# Helix 1 and Strand 4 of a Minibinder Against a tRNA-Modification Enzyme

## The target and its site

The target was L-threonylcarbamoyladenylate synthase from an actinobacterium (Actinomycetota), possibly a single domain of it. Enzymes of this family help make a modified adenosine found in transfer RNA.

Target sequence: MNKFLDLDSDFEEAVSAATKTLNDGKLVLLPTDTVYGIAAIPTNKNAVDEIFHRKKRISDQACAVLVSEISHVFDLVVPSVELELLSQNFWPGPMTVVVERAQHLSYFLGGDENSIGVRCPDHAFIRSLTAETGPLAVTSANLSGLSTPEDAKEAASELGENLLVVDGGLCKGKPSTVLSLLGESAEILREGAIRVEDLIAAGLQLEEG

The binder was a minibinder of 75 residues.

Starting binder sequence: MIYIDATDLASNSREFVRFAVALFNAVGELPPGTRAIVRLAEGGFMEFVKLPESGRVRHRRRPDAEFDEALARLR

Predicted complex (target, then binder):
């Protein structure tokens, strides 16, 4: 069956149990500042493959990588001026940026192995957890093509058994805004909690006409 | 107009990116139309312009082929 931990009453236990579960190669369903997510250690291929299996998700739709601090992103990516400008304005927060992956990073995320979607979320539990485990592969806690349930028990029931579920209450946030800096100009892949006009004001350079 | 030779730093290094962000912000504090050009270790140059109408700073990487033209416009 699934094991549930209440984040509000058991914060320290939730961090400890989730850390152990993830390091044992198992999955954790957890709250974020946007929607519920399902997480694995990104260097553990079997764990990441289990995420895709449970979600019925094709492997060309990569997981994002969540980090505890903005500075930790720099170990994962090729630095860029736009990423630095955007991070100063929107992280910690609901922005996912797809960038060129640092050389020799052996993460199993699905999708293109030369790119990586990164995010520093504004969520105390996620920041505490990733400080213990390092970066985590995370994607929304829903069957592929469906909306993410706001409630932990409903999200867990859709994704099967033998999960550690960290119940953080209702996750009612808009999904993260997703953008790509891979090309010569930026591309908005999903407009979410951050408006495009705010991104432009912070230095995002959209396609030159 | 500001001209900087940054060919001693890899343009994908943290040091270069910190410098380029600082330059971006500095150009934003200068009069509209201010331009900065930065030579890159890997070839080409990065151009920063404070746009007169919006007050935003545009930055873009340009190839070496455009360098002489860009420099000549400053005479």
């Amino acid at each position: 069956m699934n094991k549930f931990l209440d984040l509000d009453s058991d914060f320290e236990e939730a961090v400890s149990a989730a850390t152990k579960t993830l390091n044992d190669g198992k999955l954790v369903l957890l709250p974020t500042d946007t929607v519920y997510g399902i997480a694995a250690i990104p260097t553990n291929k079997n764990a990441v493959d289990e995420i895709f299996h449970r979600k019925k998700r094709i492997s060309d739709q990569a997981c994002a990588v969540l980090v505890s601090e903005i500075s930790h992103v720099f170990d994962l990516v090729v630095p860029s001026v736009e990423l630095e400008l955007l991070s100063q304005n929107f992280w910690p927060g609901p922005m996912t940026v797809v960038v060129e992956r640092a050389q020799h990073l052996s993460y199993f995320l699905g999708g293109d192995e030369n790119s990586i979607g990164v995010r520093c979320p504004d969520h105390a539990f996620i920041r505490s957890l990733t400080a213990e485990t390092g970066p985590l592969a995370v994607t929304s806690a829903n069957l592929s093509g469906l909306s993410t349930p706001e409630d932990a028990k409903e999200a867990a029931s859709e994704l099967g058994e033998n999960l550690l579920v960290v119940d953080g209450g209702l996750c009612k946030g808009k999904p993260s805004t997703v953008l790509s800096l891979l090309g010569e100009s930026a591309e908005i892949l999903r407009e979410g909690a951050i408006r495009v006009e705010d991104l432009i004001a912070a230095g995002l350079q959209l396609e030159e006409g | 107009m500001i001209y900087i030779d940054a060919t001693d730093l890899a343009s994908n290094s943290r040091e270069f990116v910190r410098f380029a962000v600082a330059l971006f912000n500095a150009v934003g504090e200068l009069p509209p139309g201010t331009r900065a050009i930065v030579r890159l270790a890997e070839g080409g140059f990065m151009e920063f312009v404070k746009l007169p109408e919006s007050g935003r700073v545009r930055h873009r990487r340009r190839p070496d082929a455009e360098f002489d033209e860009a420099l000549a416009r400053l005479r």

Every structure and every outcome below was computed; a change in binding here is a forecast, and nobody measured it.

The site has two parts. One runs from Phe74 to Gln88 of the target and includes Val78, Pro79, Ser80, Val81, Glu82, Glu84 and Leu85. The other runs from Glu197 to Glu208 and includes Ile200, Ala201, Ala202, Gly203 and Gln205. In the starting model, helix 1 of the binder lay against the first part through Arg14, Val17, Ala20, Val21 and Phe24. Asn12 and Met46 added contacts to Val78 and Val81, and His59 on strand 4 touched Glu82 and Gln205.

Each design below was compared with the best one so far, called the reference. Its substitutions were carried forward only if it was predicted to bind better.

## The start of helix 1 and strand 4

The first design combined S13F+R14G+F24A+R56K. In the binder, Ser13 lightly touched the target's Pro79, Arg14 packed against Phe74 and Pro79, Phe24 lay on Leu85, and Arg56 brushed Ile200 and Ala201. In this model, the four substitutions appeared to leave the binder much worse at binding the target, so the reference stood. The model gave no dependable placement for the variant. R14G and F24A both removed side chains that had been in contact, which may have contributed, but the four effects cannot be separated.

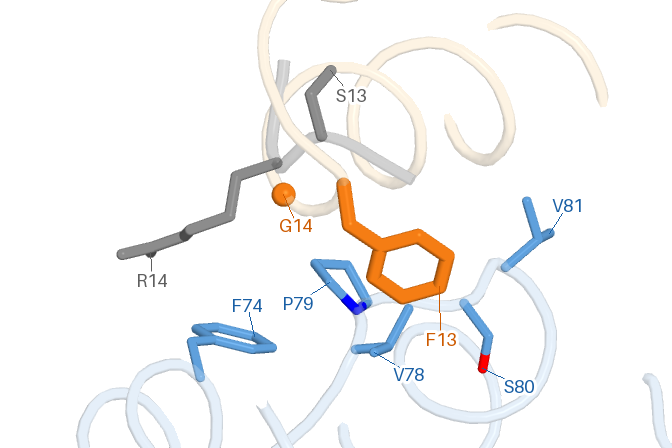
S13F and R14G, with the variant laid onto the earlier design's pose: old side chains gray, new ones orange, and target residues Phe74, Val78, Pro79, Ser80 and Val81 blue. In every panel, a dashed line is a polar contact in that particular model; the description keeps to bonds found in a majority of the models.

R56Y was then made alone, replacing the strand 4 arginine that made only slight contact with Ile200 and Ala201. The predicted affinity of the R56Y variant, set against the reference, came out behind, and the substitution was dropped. No trustworthy pose emerged, so the contacts do not explain the result.

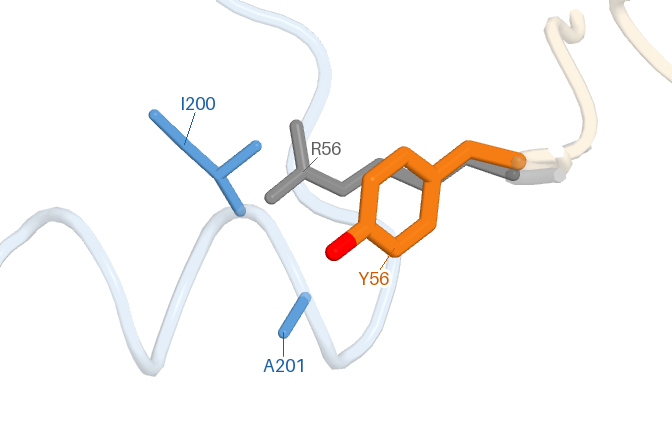
R56Y, with the variant laid onto the earlier design's pose, near target residues Ile200 and Ala201.

The following design was R14Y+R56K+R58K+R60L. Arg14 packed on Phe74 and Pro79, Arg56 and Arg58 made light contact with the target, and Arg60 had no lasting contact. Taken together, these substitutions seemed not to matter for predicted binding, and the reference was kept. Tyr14 still covered Phe74 and Pro79, and its side chain also hydrogen-bonded to the backbone of Phe74. Lys58 and Leu60 packed on Gln205, while His59 lost Glu82. Gains and losses may have offset one another.

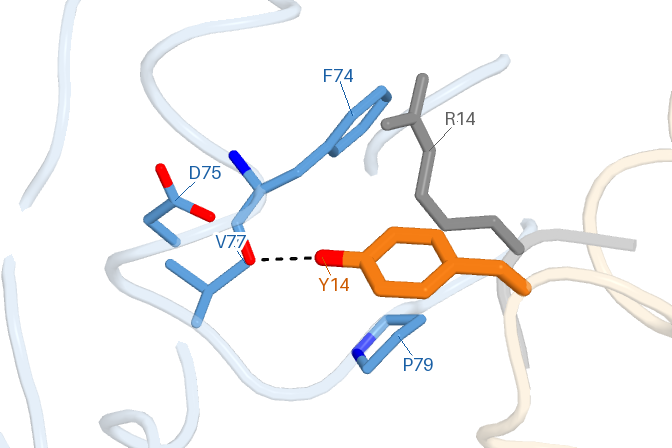
R14Y beside target residues Phe74, Asp75, Val77 and Pro79.

R14K tested the same helix position by itself, starting again from an arginine packed on Phe74 and Pro79. Its predicted effect on binding was null, and the reference was unchanged. Lys14 kept Pro79 but no longer packed on Phe74. Lysine preserves the positive charge and a long side chain, which may be why little changed.

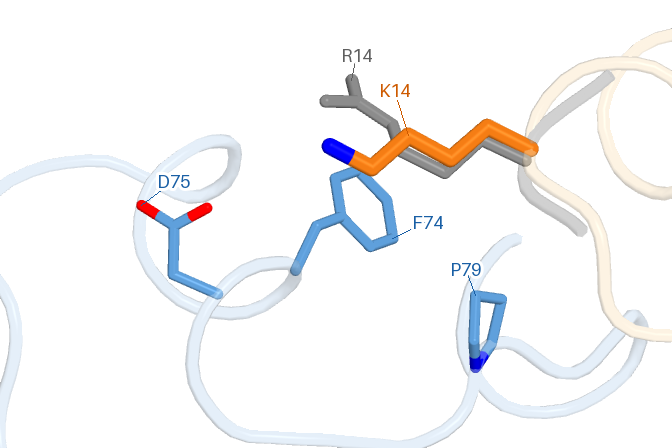
R14K beside target residues Phe74, Asp75 and Pro79.

R58E reversed the charge at a strand 4 position where the arginine only grazed Gln205. The model's verdict for R58E on the target was a probable impairment, and a large one; the arginine stayed. The variant had no reliable pose. The target carries acidic residues here, including Glu208, so a negative side chain may be repelled where a positive one is tolerated.

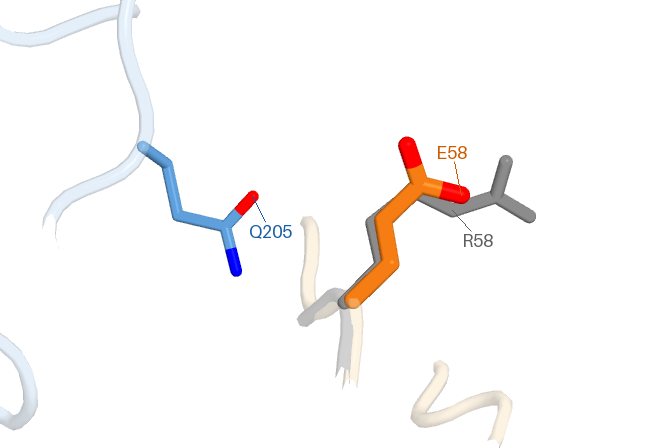
R58E, with the variant laid onto the earlier design's pose, near target residue Gln205.

## The middle of helix 1 and strand 4

V21F enlarged a helix 1 valine that packed on Val81, Glu84 and Leu85. In this model, V21F appeared to leave the binder far worse at binding the target, and Val21 was retained. The pose could not be resolved with confidence. Phenylalanine is also nonpolar, so its greater bulk is the likelier problem.

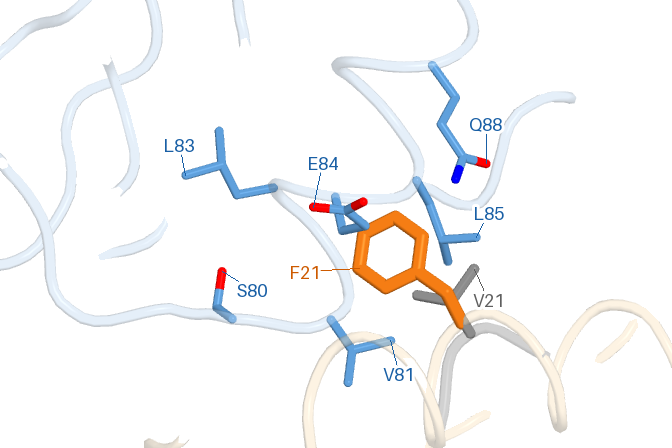
V21F, with the variant laid onto the earlier design's pose, near target residues Ser80, Val81, Leu83, Glu84, Leu85 and Gln88.

H59Y changed the strand 4 histidine that packed on Glu82 and Gln205. The predicted affinity of the H59Y variant, set against the reference, came out ahead, and H59Y became part of the new reference. Tyr59 packed on Glu82, Leu85 and Gly203. Elsewhere, Arg14 gained a side-chain hydrogen bond to the backbone of Phe74, Phe16 packed on Val81, and Arg60 packed on Gln205. Tyrosine's larger, less polar ring probably suits Leu85 better than histidine does.

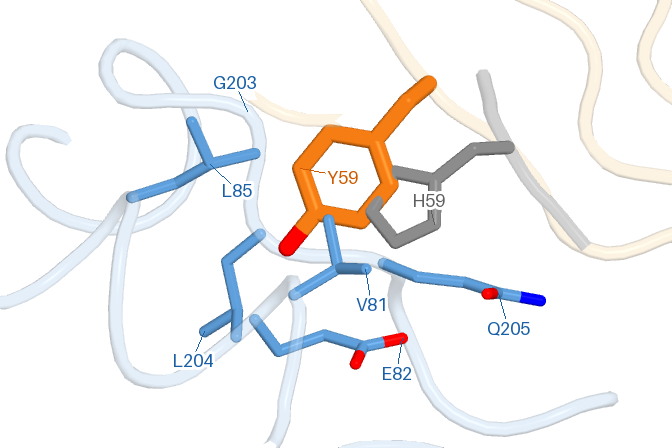
H59Y beside target residues Val81, Glu82, Leu85, Gly203, Leu204 and Gln205.

R56Y was now made on the reference containing Tyr59, where Arg56 packed on Ala201. This time the substitution seemed not to matter for predicted binding, and Arg56 was kept. Tyr56 packed on both Ile200 and Ala201, and Phe24 reached Gly203. Against that, Asn12 lost Val78, while Phe16 and Met46 lost Val81. The broader contact at position 56 may have been paid for elsewhere.

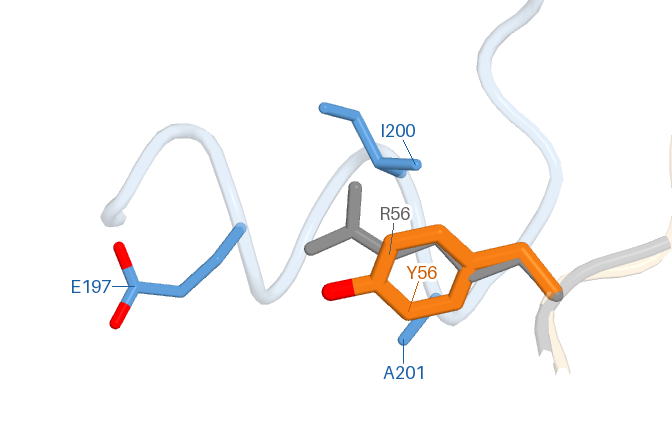
R56Y, with the old binder laid onto the new pose, near target residues Glu197, Ile200 and Ala201.

Y59K put a charged side chain where Tyr59 packed on Glu82, Leu85 and Gly203. Its predicted effect on binding was unfavorable, and Tyr59 stayed. Lys59 formed a salt bridge with Glu82 and packed on Val81, but contact with Leu85 and Gly203 was gone, as was the salt bridge between Arg61 and Glu82. One ionic pair may simply have replaced another, at the cost of the aromatic ring.

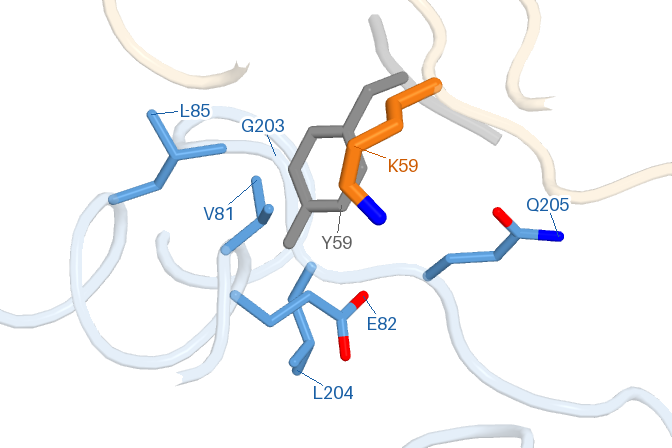
Y59K beside target residues Val81, Glu82, Leu85, Gly203, Leu204 and Gln205.

## Helix 1 and strand 4 together

The next design joined R14Y+V21T+R56M+Y59V. Arg14 packed on Phe74 and Pro79, hydrogen-bonded to the backbone of Phe74 and paired with Asp75. Val21 lay on Glu84 and Leu85, Arg56 on Ala201, and Tyr59 on Glu82, Leu85 and Gly203. The four on this target made a probable impairment, and a large one, so none was adopted. No pose could be trusted. Loss of the Tyr59 ring may have played a part, but nothing isolates it.

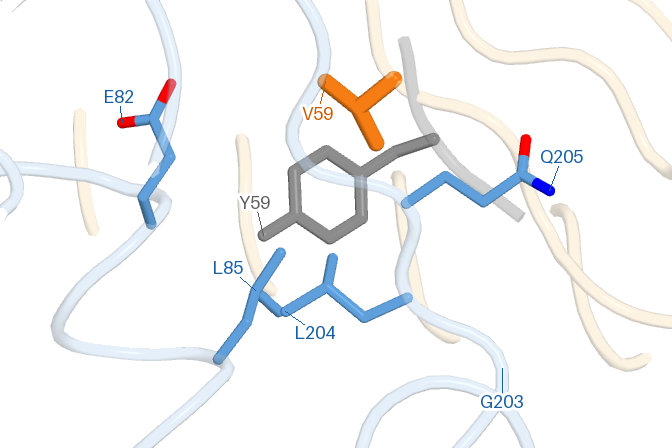
Y59V beside target residues Glu82, Leu85, Gly203, Leu204 and Gln205.

V17T+A20V+Y59D+R60K again changed both elements. Val17 packed on Pro79, Ser80, Val81 and Glu84, Ala20 on Val81, Tyr59 on Glu82, Leu85 and Gly203, and Arg60 on Gln205. In this model, the combination appeared to leave the binder much worse at binding the target, and the reference stood. The placement was again unreliable. Asp59 would bring a negative charge close to Glu82, a plausible contributor among four.

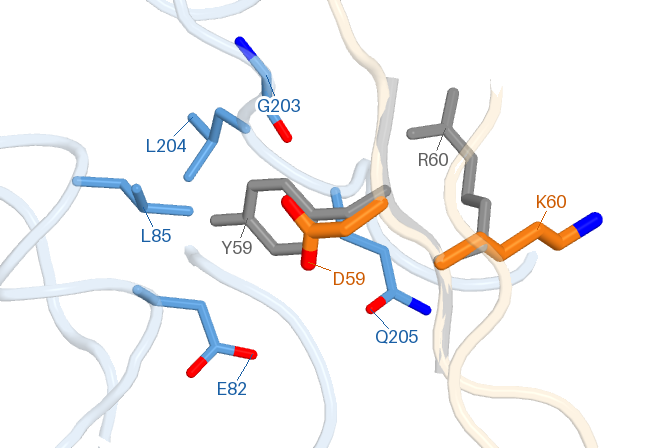
Y59D and R60K, with the variant laid onto the earlier design's pose, near target residues Glu82, Leu85, Gly203, Leu204 and Gln205.

R14K+A20I+V21M+R61E came next. Arg14 had its contacts with Phe74, Asp75 and Pro79, Ala20 packed on Val81, and Val21 on Glu84 and Leu85. Arg61 paired with Glu82, and its backbone hydrogen-bonded to Gln205. The predicted affinity of this variant, set against the reference, came out far behind, and all four were discarded. Without a dependable pose, the cause stays open, though R61E would turn an attraction to Glu82 into a repulsion.

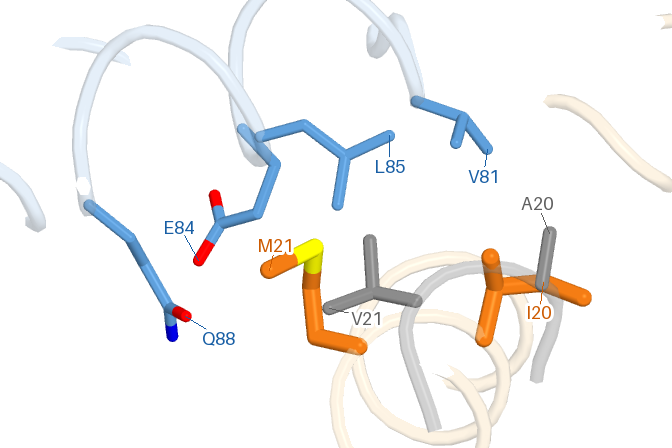
V21M and A20I beside target residues Val81, Glu84, Leu85 and Gln88.

## The ends of helix 1 and strand 4

N25H altered a helix 1 residue that made only faint contact with Gln88. The substitution seemed to help predicted binding, and His25 joined the reference. It formed a hydrogen bond with Gln88, although Arg61 lost its backbone hydrogen bond to Gln205. A polar partner for the polar Gln88 is the likely benefit.

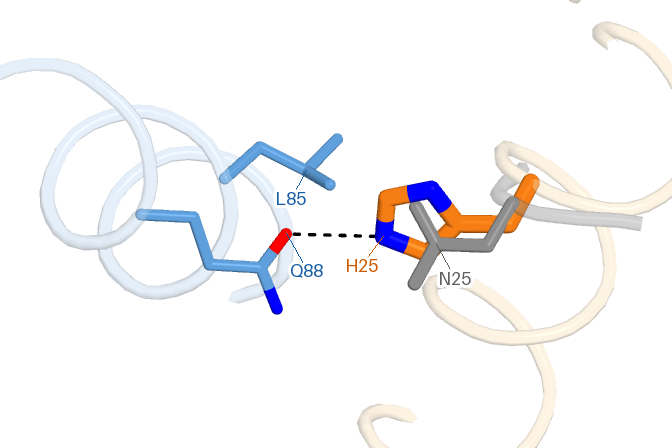
N25H beside target residues Leu85 and Gln88.

Y59F removed only the hydroxyl from Tyr59, which packed on Glu82, Leu85, Gly203 and Leu204 and shared a backbone hydrogen bond with Gly203. The predicted effect on binding was null, and Tyr59 was kept. Phe59 held Glu82, Leu85, Gly203 and the backbone bond, losing only Leu204. The aromatic ring therefore seems to matter more than the hydroxyl.

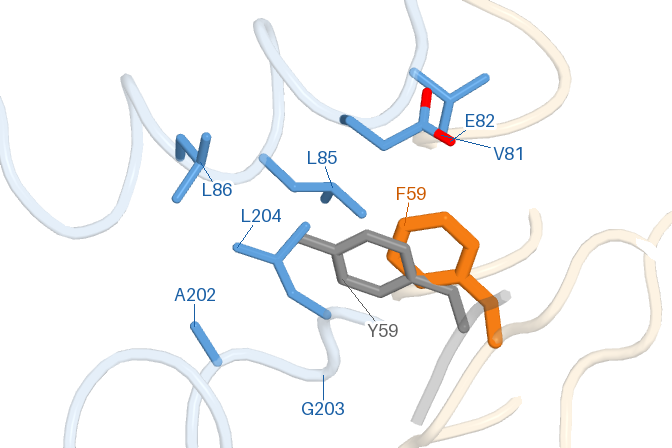
Y59F beside target residues Val81, Glu82, Leu85, Leu86, Ala202, Gly203 and Leu204.

S13Y enlarged the small loop residue that lightly touched Pro79. For S13Y on the target, the model indicated a probable impairment, and a large one; Ser13 remained. Tyr13 did pack on Pro79, but Asn12 lost Val78, Ala20 lost Val81, and Tyr59 lost its backbone bond to Gly203. The added bulk may have disturbed better contacts nearby.

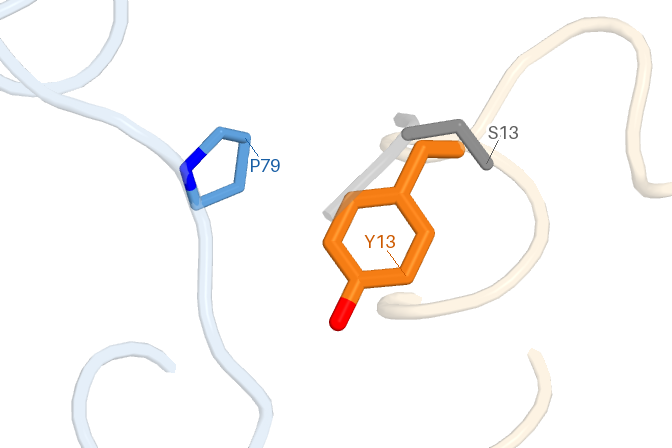
S13Y beside target residue Pro79.

N12V+R14Y+M46N+Y59F followed. Asn12 packed on Val78, Arg14 on Phe74 and Pro79 with a side-chain hydrogen bond to the Phe74 backbone, and Met46 on Val81; Tyr59 was as before. In this model, the group appeared to leave the binder worse at binding the target, and the reference was retained. Val12 and Tyr14 kept their packing, but Asn46 had no steady contact, and Phe59 touched only Val81 and Glu82. Y59F alone had been neutral, so suspicion falls on the other changes, perhaps the polar Asn46, without proof.

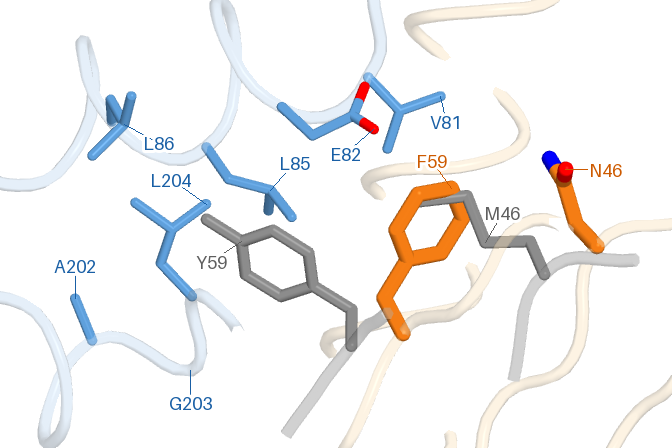
Y59F and M46N beside target residues Val81, Glu82, Leu85, Leu86, Ala202, Gly203 and Leu204.

## Strand 3, strand 4 and their surroundings

F19V+L51E+R56Y+D64A involved three residues without steady target contact, Phe19, Leu51 and Asp64. The fourth, Arg56, packed on Ala201 and hydrogen-bonded through its side chain to that residue's backbone. The predicted affinity of the variant, set against the reference, came out ahead, and all four substitutions were carried forward. Tyr56 packed on Ile200 and Ala201, Phe24 reached Ala202 and Gly203, and the backbone of Val57 hydrogen-bonded to Gln205. Asn12, Phe16 and Met46 lost their contacts, and Glu51 sat near the like-charged Glu208. The contacts do not show which substitution helped.

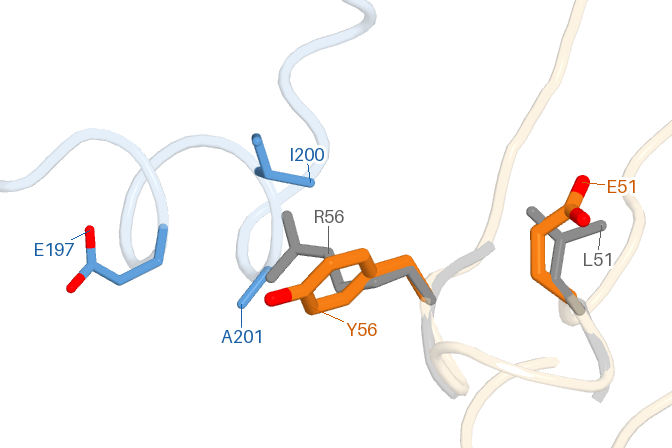
R56Y and L51E, with the old binder laid onto the new pose, near target residues Glu197, Ile200 and Ala201.

H25N+V38A+M46L+Y59H was built on that reference. His25 hydrogen-bonded to Gln88, while Val38 and Met46 had no steady contact. Tyr59 packed on Val81, Leu85 and Gln205, with hydrogen bonds to Gly203 and Gln205. Together the substitutions seemed to hurt predicted binding, and the reference stood. Asn25 only skimmed Leu85 and Gln88, and His59 lost Leu85 and the bond to Gly203. Both positions had returned to their starting residues, which is a likely reason for the decline.

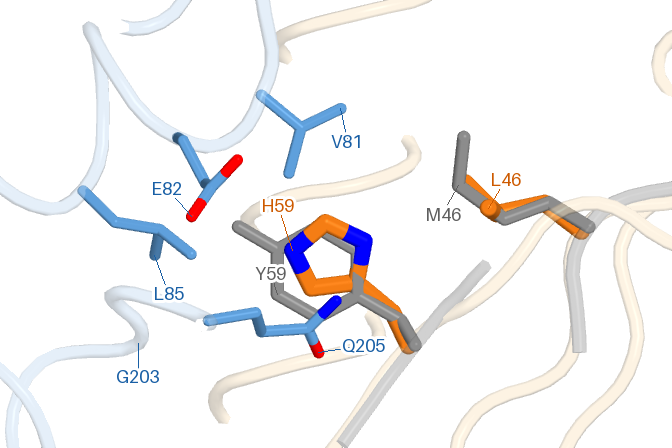
Y59H and M46L beside target residues Val81, Glu82, Leu85, Gly203 and Gln205.

The best design overall therefore carried F19V+N25H+L51E+R56Y+H59Y+D64A, and it was predicted to bind far better than the starting binder.

Final binder sequence: MIYIDATDLASNSREFVRVAVALFHAVGELPPGTRAIVRLAEGGFMEFVKEPESGYVRYRRRPAAEFDEALARLR

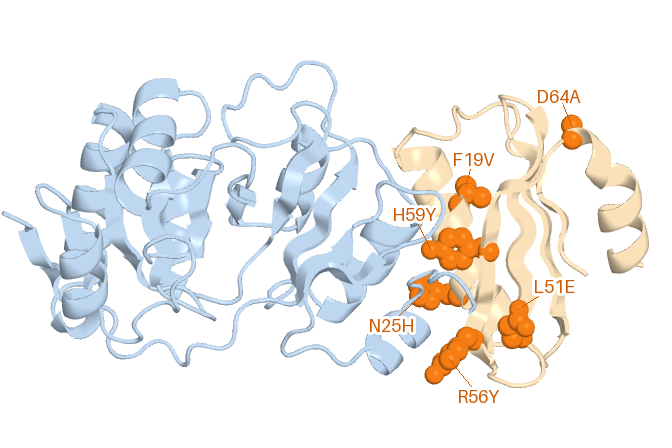
The whole final complex, with the target pale blue, the binder pale orange, and the side chains that differ from the start shown as orange spheres.

## What this target wants from a binder

The predictions favor a compact, nonpolar face on helix 1. Val17, Ala20, Val21 and Phe24 cover the stretch from Pro79 to Leu85, and Phe24 also reaches Ala202 and Gly203. Phenylalanine at 21 was strongly disfavored on its own; changes at 17, 20 and 24 were tried only in combinations that fared badly, so caution there is reasonable but unproven. Position 13 should stay small, since tyrosine there was costly. Position 14 tolerates arginine or lysine, and perhaps tyrosine, beside Phe74 and Pro79. Position 25 is best served by histidine, which can hydrogen-bond to Gln88.

On strand 4, position 59 calls for an aromatic ring, tyrosine or phenylalanine, against Val81 and Leu85; lysine was worse there, and histidine weaker. Position 58 should avoid negative charge: in the final model Arg58 pairs with Glu208. Tyrosine at 56 packs on Ile200 and Ala201, but its value depended on the surrounding design, and its share of the later gain is unknown. Acidic side chains facing Glu82 or Glu208 are a risk in general, although Glu51 was accepted as part of a favorable group.